Antibody Fv variants against an ABM domain-containing protein

The binder covered a largely helical surface of an ABM domain-containing protein from Gammaproteobacteria, where patches of leucine, isoleucine and alanine lay among acidic, amide and arginine side chains. All structures and binding outcomes here were a model's in silico predictions, not measurements.

Target sequence: MPTLPSDSVCSLAPVFAIQPDQVEAFKRLGEAMLQRTQSEPGCLYYGFCYDGATARCREGYRDAQALLAHLDNVGDLLEQAQAIATLERFEVFGAADQLEQLREPLAALNARFFVMAEGFRR

Starting Fv: VH: EVQLVQSGAEVKKPGSSVKVSCKASGGDFSGPPISWVRQAPGQGLEWMGAILALLDRANYAQKFQGRVTITADESTSTAYMELSSLRSEDTAVYYCARRSEKSKHLAYWGQGTLVTVSS VL: NFMLTQPHSVSESPGKTVTISCTRSSGNIRRNRVQWYQQRPGSAPTTVIYESTKRPSGVPDRFSGSIDSSSNSASLTISGLKTEDEADYYCQSKELVFTERIFGGGTKLTVL

Structure prediction before any mutation:
Amino acid sequence: MPTLPSDSVCSLAPVFAIQPDQVEAFKRLGEAMLQRTQSEPGCLYYGFCYDGATARCREGYRDAQALLAHLDNVGDLLEQAQAIATLERFEVFGAADQLEQLREPLAALNARFFVMAEGFRR
Amino acid sequence: EVQLVQSGAEVKKPGSSVKVSCKASGGDFSGPPISWVRQAPGQGLEWMGAILALLDRANYAQKFQGRVTITADESTSTAYMELSSLRSEDTAVYYCARRSEKSKHLAYWGQGTLVTVSS
Amino acid sequence: NFMLTQPHSVSESPGKTVTISCTRSSGNIRRNRVQWYQQRPGSAPTTVIYESTKRPSGVPDRFSGSIDSSSNSASLTISGLKTEDEADYYCQSKELVFTERIFGGGTKLTVL
């Protein structure tokens, strides 16, 4: 029997607390990030999700370099987002060898890293 | 089709200010930032700052912080760059430029505005 | 911030290959994607390479970009050199999640 593929996706799980009265501005900014991200061949899924003034993004990347390419691609917009929202959490999930590539570049975002133990992705 | 058209050349005295306009047509004015880049005669390209009209927020290179003001008027689809306390070394061609929605390179450039600072 | 250092000038004969380097002073070159712009006298710059290795539509495939982590540099390579390639070339990068763009000092390419 063929085994299921290991889950090699590098995923981000940011949490933003949006300032009062800035939710619509943040949503427009999220749409701009979505448009830019559609051109990234290494982005596997991407979308902002809202619960009132709390925003999260469901996002996954083929590998650590694709994740860095994404942050490079939307970095100016992400900086603007932090002017109208607090980045409360910035969590990164992936294989150990991938996360090691991300520790230095993502230090400025106070990222937490969660090494994938075992997993599959169909 | 994105186009950026800038205001004409200017001659200024030291100590004065200059305000260069950049009218955008085609594409979304508010979403992609508009950057300002200058080039002194015989010198390289120098990023000065950019504005995101969506949030009415500008960011500046540290070298220009305090002397440059970048604004945008959504109703006319025009960005402005104002540089104050002009010196002779501010003589340069000033460009506005904009990234495409799909990639981060500065895909669209204005024709440039020559600002000459002389006494 | 970091600096991007390019050779001041390079020259080569038509039909040959030239490589222009862009060395990053601090932080890993792989943290950010590098853009390359061509500028002819009297004209605004145009992009020849973006995201370190990609060509915009209309740029000939004799233009290529690469990254070398061991020298902490990016390179623009132009093969089959033509007299029309004579121009100034600038690399550009930035820090992750910041808006400021850093340009290299520029390289004047002369086609002899």
């Amino acid at each position: 029997m063929p085994t299921l593929p290991s889950d090699s996706v590098c995923s981000l799980a940011p949490v933003f607390a949006i300032q009062p009265d800035q939710v619509e501005a943040f949503k427009r900014l999220g749409e701009a990030m979505l448009q830019r991200t559609q051109s990234e061949p290494g982005c596997l899924y991407y979308g902002f999700c809202y619960d009132g003034a709390t925003a999260r993004c469901r996002e996954g990347y083929r590998d650590a370099q694709a994740l860095l390419a994404h942050l490079d691609n939307v970095g100016d917009l992400l900086e603007q987002a932090q002017a109208i929202a607090t980045l409360e959490r910035f969590e990164v999930f992936g294989a150990a060898d991938q996360l090691e590539q991300l520790r230095e570049p993502l230090a400025a975002l106070n990222a937490r890293f969660f090494v994938m133990a075992e997993g599959f992705r169909r | 089709e994105v186009q950026l058209v800038q205001s004409g050349a200017e001659v200024k005295k030291p100590g004065s200010s200059v305000k260069v306009s950049c009218k955008a047509s085609g594409g979304d004015f508010s979403g992609p930032p508009i950057s300002w880049v200058r080039q002194a005669p015989g010198q390289g390209l120098e990023w000065m700052g950019a504005i995101l009209a969506l949030l009415d927020r500008a960011n500046y290179a540290q070298k220009f912080q305090g002397r440059v003001t970048i604004t945008a008027d959504e109703s006319t689809s025009t960005a402005y760059m104002e540089l104050s306390s002009l010196r002779s070394e501010d003589t340069a061609v000033y460009y506005c430029a904009r990234r495409s929605e799909k990639s981060k390179h500065l895909a669209y450039w204005g024709q440039g505005t020559l600002v000459t600072v002389s006494s | 911030n970091f600096m991007l250092t390019q050779p001041h000038s390079v020259s080569e004969s038509p039909g040959k290959t030239v490589t222009i380097s862009c060395t990053r002073s601090s932080g890993n070159i792989r943290r950010n994607r590098v853009q390359w712009y061509q500028q002819r006298p009297g004209s605004a710059p145009t992009t020849v390479i973006y995201e370190s290795t990609k060509r915009p539509s209309g740029v000939p495939d004799r233009f290529s970009g690469s990254i070398d982590s061991s020298s902490n540099s990016a390179s623009l390579t132009i093969s089959g050199l033509k007299t029309e390639d004579e121009a100034d070339y600038y690399c550009q990068s930035k820090e992750l999640v910041f808006t400021e763009r850093i340009f290299g000092g520029g390289t004047k390419l002369t086609v002899l």

Binder residues carry the prefix H: for the heavy chain or L: for the light chain, and target residues have none. Numbering is sequential along each chain rather than by an antibody scheme. Each mutant was made from and compared with the current lead, initially the starting Fv.

The first mutant combined H:R99L and H:E101D in CDR-H3. H:Arg99 had lain against Arg36, despite their like charges, and hydrogen bonded to the side chain and backbone of Asn73. H:Glu101 had only grazed Arg36. With these mutations, the predicted interaction was severely undermined. The model could not place the mutant reliably. Leucine cannot make arginine's side-chain hydrogen bonds, which may have contributed, but the two mutations were not separated.

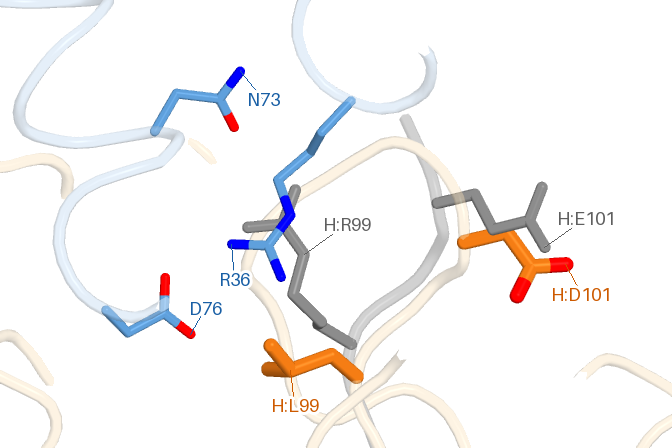
H:R99L and H:E101D near Arg36, Asn73 and Asp76, with old side chains in gray, new ones in orange and target residues in blue. These views use one predicted model apiece and draw its polar contacts as dashes; the text follows the consensus of the predictions, so the two can differ.

L:L96K and L:V97L changed neighbouring positions in CDR-L3. L:Leu96 had rested against Leu71, Asp72 and Pro105, and L:Val97 against Gly75, Leu78 and Leu109. This mutant was expected to bind less tightly than the current lead. Its position on the target was uncertain. A charge on this mostly nonpolar patch, extra bulk in place of valine, or both could have been responsible.

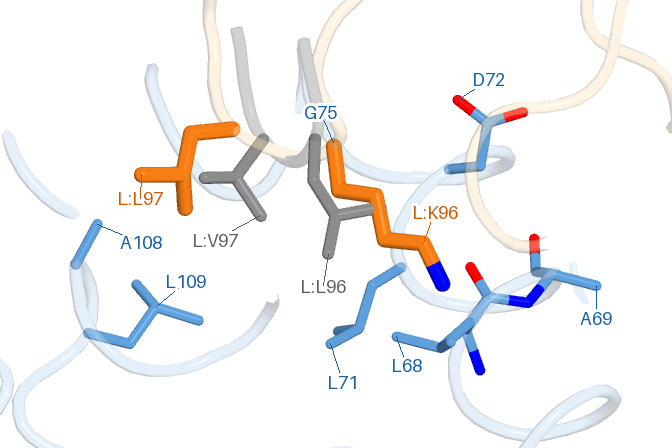
L:L96K and L:V97L, overlaid on the current lead's pose, with target residues including Leu71, Asp72, Gly75 and Leu109.

H:R99Q put glutamine in place of the CDR-H3 arginine that contacted Arg36 and Asn73. In the prediction, engagement with the target faded. No dependable binding geometry emerged. Glutamine can hydrogen bond but is shorter and neutral, so polarity alone seemed insufficient, even with the like charge beside Arg36 removed.

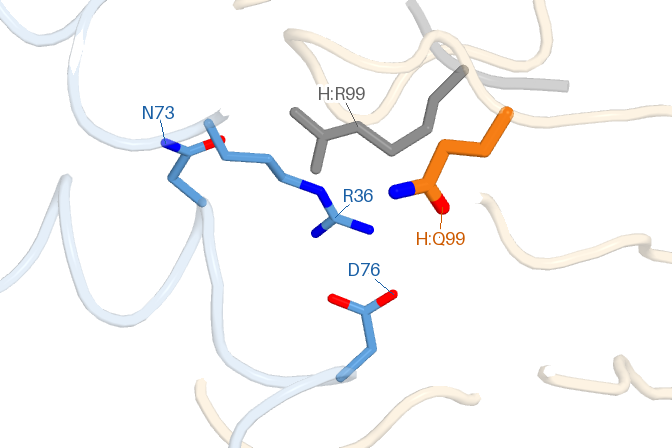
H:R99Q with target Arg36, Asn73 and Asp76.

H:L55F altered a CDR-H2 leucine that had nestled among Ala25, Leu29, Gln80 and Ile84. The model flagged it as probably a looser binder than the current lead. The new contacts could not be established, but a larger, rigid ring may have fitted poorly into this space between helices, even though it kept the position hydrophobic.

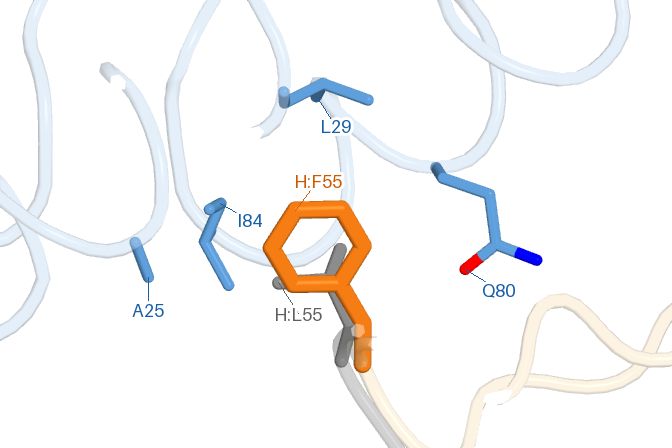
H:L55F with target Ala25, Leu29, Gln80 and Ile84.

H:K102S in CDR-H3 was paired with L:K54W in CDR-L2. H:Lys102 had leaned on Ser39 and hydrogen bonded to it through its own backbone, while L:Lys54 had no lasting target contact. Predicted affinity was about level with the current lead, and neither mutation was kept. H:Ser102 only brushed Ser39, and L:Trp54 found no steady partner, suggesting that neither lysine contributed much.

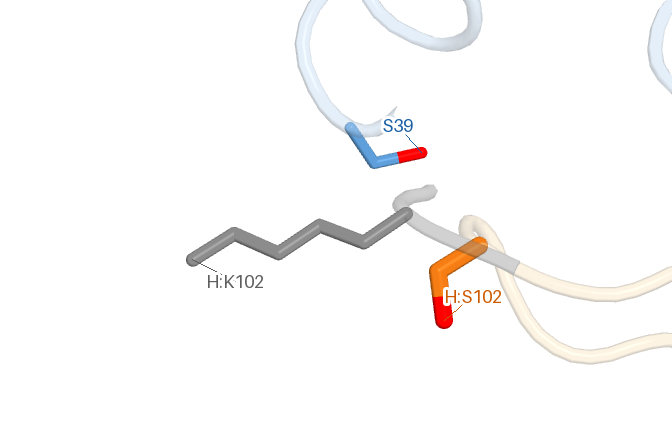
H:K102S beside target Ser39.

H:L55H introduced histidine where the CDR-H2 leucine met Ala25, Leu29, Gln80 and Ile84. Due to this mutation, the modelled interaction was greatly weakened. The complex was too uncertain to interpret in detail. Histidine shares phenylalanine's flat ring shape and adds polarity, which could explain why it fared even worse in these mainly hydrophobic surroundings.

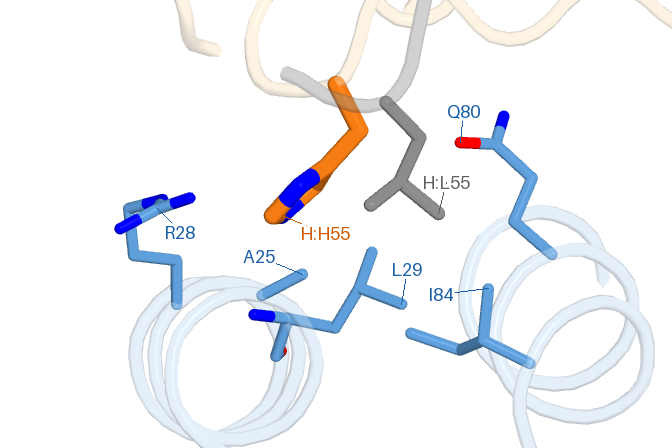
H:L55H with target Ala25, Arg28, Leu29, Gln80 and Ile84.

L:R31Y replaced a CDR-L1 arginine that had lain along Glu104 and Pro105 and formed a salt bridge with Glu104. The mutant was predicted to bind far more tightly, and it became the current lead. L:Tyr31 sat against Leu68 and Pro105, whose nonpolar surfaces probably suited an aromatic ring better than a charged group. The gain came even though this model lacked the H:Leu55 contact with Ala25 and the H:Arg99 hydrogen bonds to Asn73.

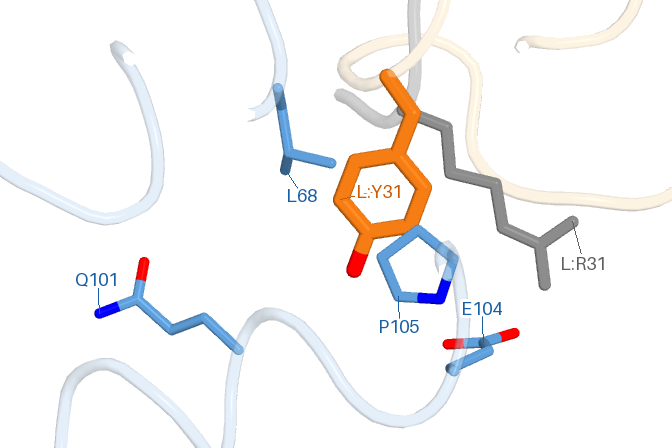
L:R31Y with target Leu68, Gln101, Glu104 and Pro105.

L:F98K changed a CDR-L3 phenylalanine that had only skimmed Gly75, Asp76 and Glu79. Computed engagement with the target intensified, and this mutant became the current lead, with L:R31Y retained. L:Lys98 formed a salt bridge with Glu79. In CDR-H2, H:Leu55 gained contact with Ala25 and Leu29 but lost Gln80, and H:Leu54 lost Leu29. The benefit could have come from the charge pairing or simply from removing a poorly buried ring from an acidic surface.

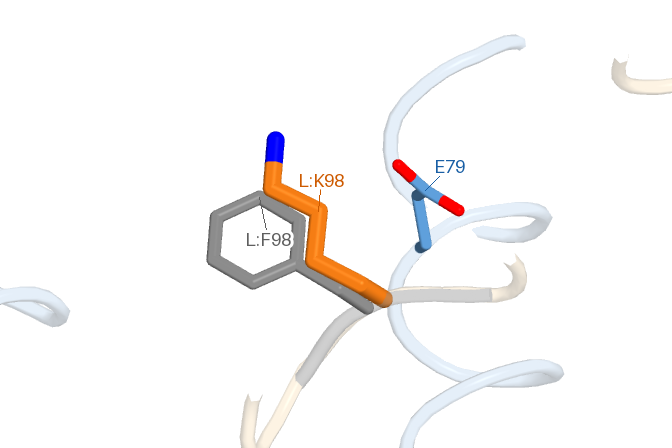
L:F98K beside target Glu79.

H:P32Y in CDR-H1 came together with H:K104T in CDR-H3. H:Pro32 had made no consistent target contact, whereas H:Lys104 had lain against Asp72 in a salt bridge. The pair was flagged by the model as probably tighter binding, and both mutations joined the current lead. H:Tyr32 rested on Arg36, and H:Thr104 still touched Asp72 without the salt bridge. The H:Gly31 backbone gained a hydrogen bond to Arg36, H:Pro33 met Asp76, and H:Leu54 regained Leu29. Meanwhile L:Tyr31 left Leu68, and L:Arg33 lost hydrogen bonds to Ala69 and Asp72. Bringing CDR-H1 into the interface was a plausible reason for the gain, although neither mutation was tried alone.

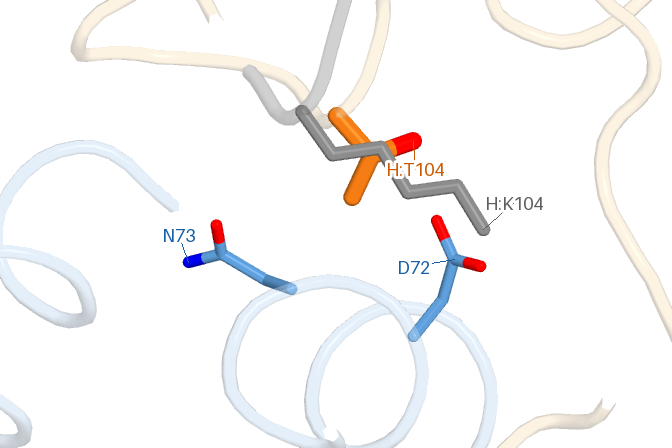
H:K104T with target Asp72 and Asn73.

H:T104N exchanged the CDR-H3 threonine touching Asp72 for asparagine. The result was approximate parity in predicted affinity, so threonine stayed. H:Asn104 hydrogen bonded to the Asp72 backbone, while L:Tyr31 lost a hydrogen bond to target Glu104. Either small polar side chain appeared adequate here.

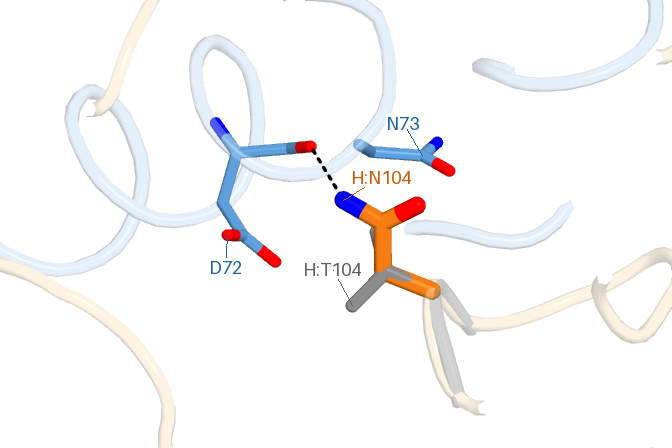
H:T104N with target Asp72 and Asn73.

H:N59G removed a CDR-H2 side chain that had hydrogen bonded to Gln80. The predicted interaction was essentially undisturbed, and the current lead stood. H:Gly59 made no persistent contact, while L:Thr99 picked up one with Asp76. The lost bond was probably dispensable, perhaps because other CDR-H2 residues also held Gln80.

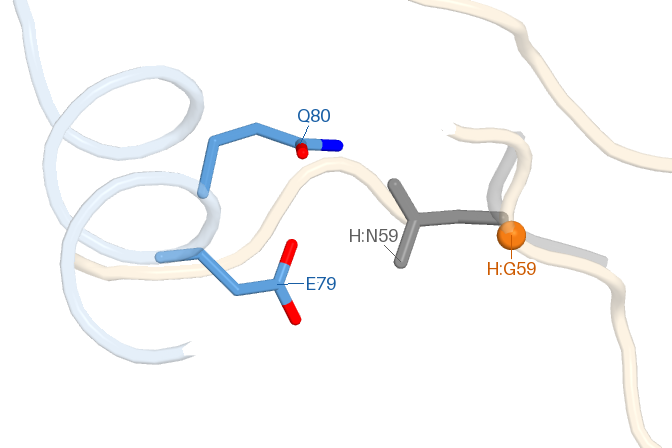
H:N59G with target Glu79 and Gln80.

L:R33K substituted lysine for a CDR-L1 arginine lying against Ala69 and Asp72. The mutant was expected to bind about as well as the current lead and was not adopted. L:Lys33 retained only the Asp72 contact, which suggested that the guanidinium group and its reach to Ala69 added little.

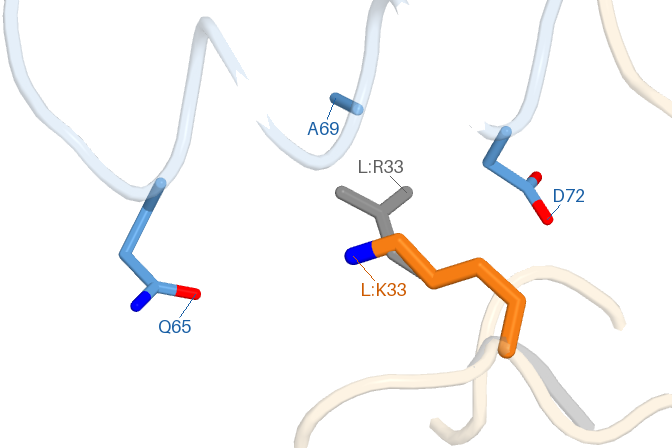
L:R33K with target Gln65, Ala69 and Asp72.

L:K98A shortened the CDR-L3 lysine, which in the current lead made only glancing contact with Gly75, Asp76 and Glu79. Modelled engagement remained roughly steady, and lysine was retained. L:Ala98 grazed the same residues. The earlier gain at this position may therefore have owed more to losing phenylalanine than to forming a salt bridge.

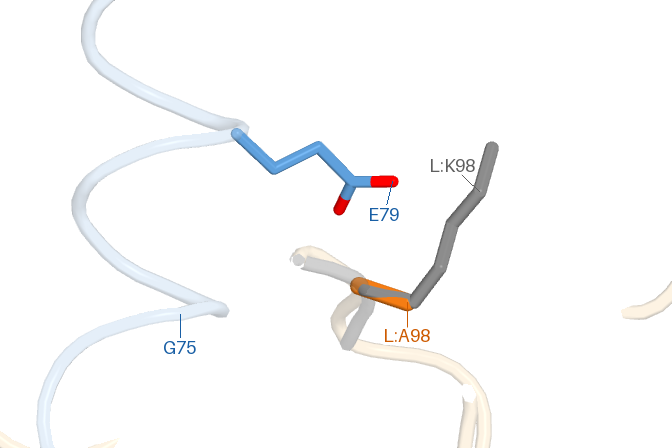
L:K98A with target Gly75 and Glu79.

H:R99H returned to the CDR-H3 arginine, which in the current lead lay against Arg36 and again hydrogen bonded to Asn73. The prediction flagged this mutant as binding far more loosely. H:His99 made only faint contact with Arg36 and Asp76. H:Leu54 lost Leu29, H:Leu55 lost Ile84, and framework residue H:Glu74 lost a salt bridge with Arg28. New contacts from L:Tyr31 to Leu68, L:Lys94 to the Asp72 backbone and L:Lys98 to Glu79 did not compensate. As with the other replacements here, the side chain probably lacked arginine's combination of reach and hydrogen bonding, which may have helped seat the heavy chain.

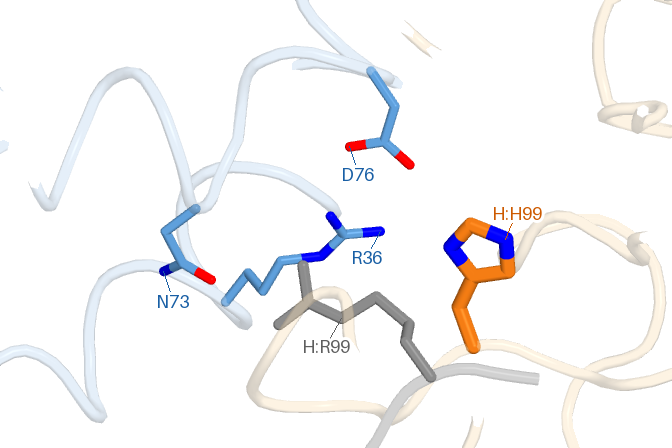
H:R99H with target Arg36, Asn73 and Asp76.

L:R33Y in CDR-L1 was combined with L:T99V in CDR-L3. L:Arg33 had touched Ala69 and Asp72, and L:Thr99 had hydrogen bonded to Glu79 through both side chain and backbone. Predicted affinity came out near parity, leaving the current lead unchanged. L:Tyr33 covered the same residues as arginine, while L:Val99 kept the backbone bond and settled against Asp76 and Gln80. Elsewhere, the H:Arg57 backbone bonded to Gln80 and L:Lys98 paired with Glu79, but H:Leu54 lost its backbone bond to Arg28 and H:Leu55 lost Ile84. These gains and losses may have cancelled out.

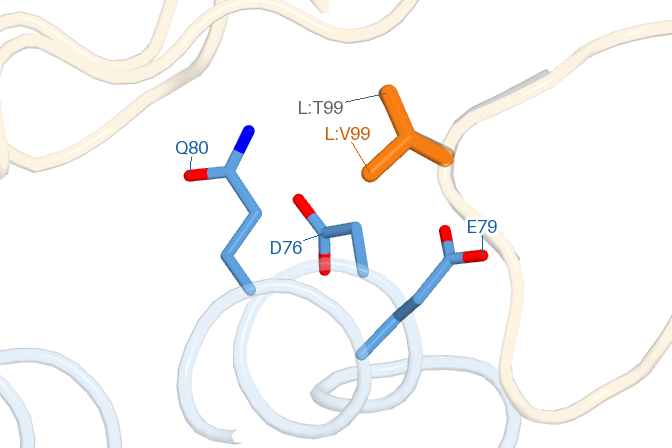
L:T99V with target Asp76, Glu79 and Gln80.

The best design overall carried H:P32Y, H:K104T, L:R31Y and L:F98K. It was predicted to bind far better than the starting Fv, and its interface was modelled with confidence.

Final Fv: VH: EVQLVQSGAEVKKPGSSVKVSCKASGGDFSGYPISWVRQAPGQGLEWMGAILALLDRANYAQKFQGRVTITADESTSTAYMELSSLRSEDTAVYYCARRSEKSTHLAYWGQGTLVTVSS VL: NFMLTQPHSVSESPGKTVTISCTRSSGNIRYNRVQWYQQRPGSAPTTVIYESTKRPSGVPDRFSGSIDSSSNSASLTISGLKTEDEADYYCQSKELVKTERIFGGGTKLTVL

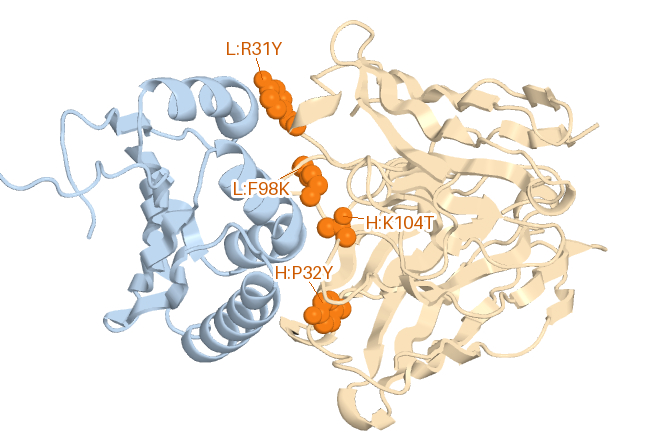
The whole final complex, with the target in pale blue, the binder in pale orange and side chains that differ from the start as orange spheres.

On the heavy chain, the predictions favored the long H:Arg99 reaching Asn73, despite nearby Arg36, and the aliphatic H:Leu55 among Ala25, Leu29 and Ile84. They also favored H:Tyr32 against Arg36 in combination with a small polar residue at H:104 beside Asp72. On the light chain, they preferred tyrosine to arginine at L:31 near Pro105, and supported keeping the hydrophobic pair L:Leu96 and L:Val97 over Leu71, Leu78 and Leu109. Positions H:59, H:102, L:33, L:54 and L:99 tolerated the replacements tried, and either lysine or alanine served at L:98. The predictions argued against shorter substitutes at H:99, rings at H:55, phenylalanine at L:98, and the combination of charge at L:96 with added bulk at L:97.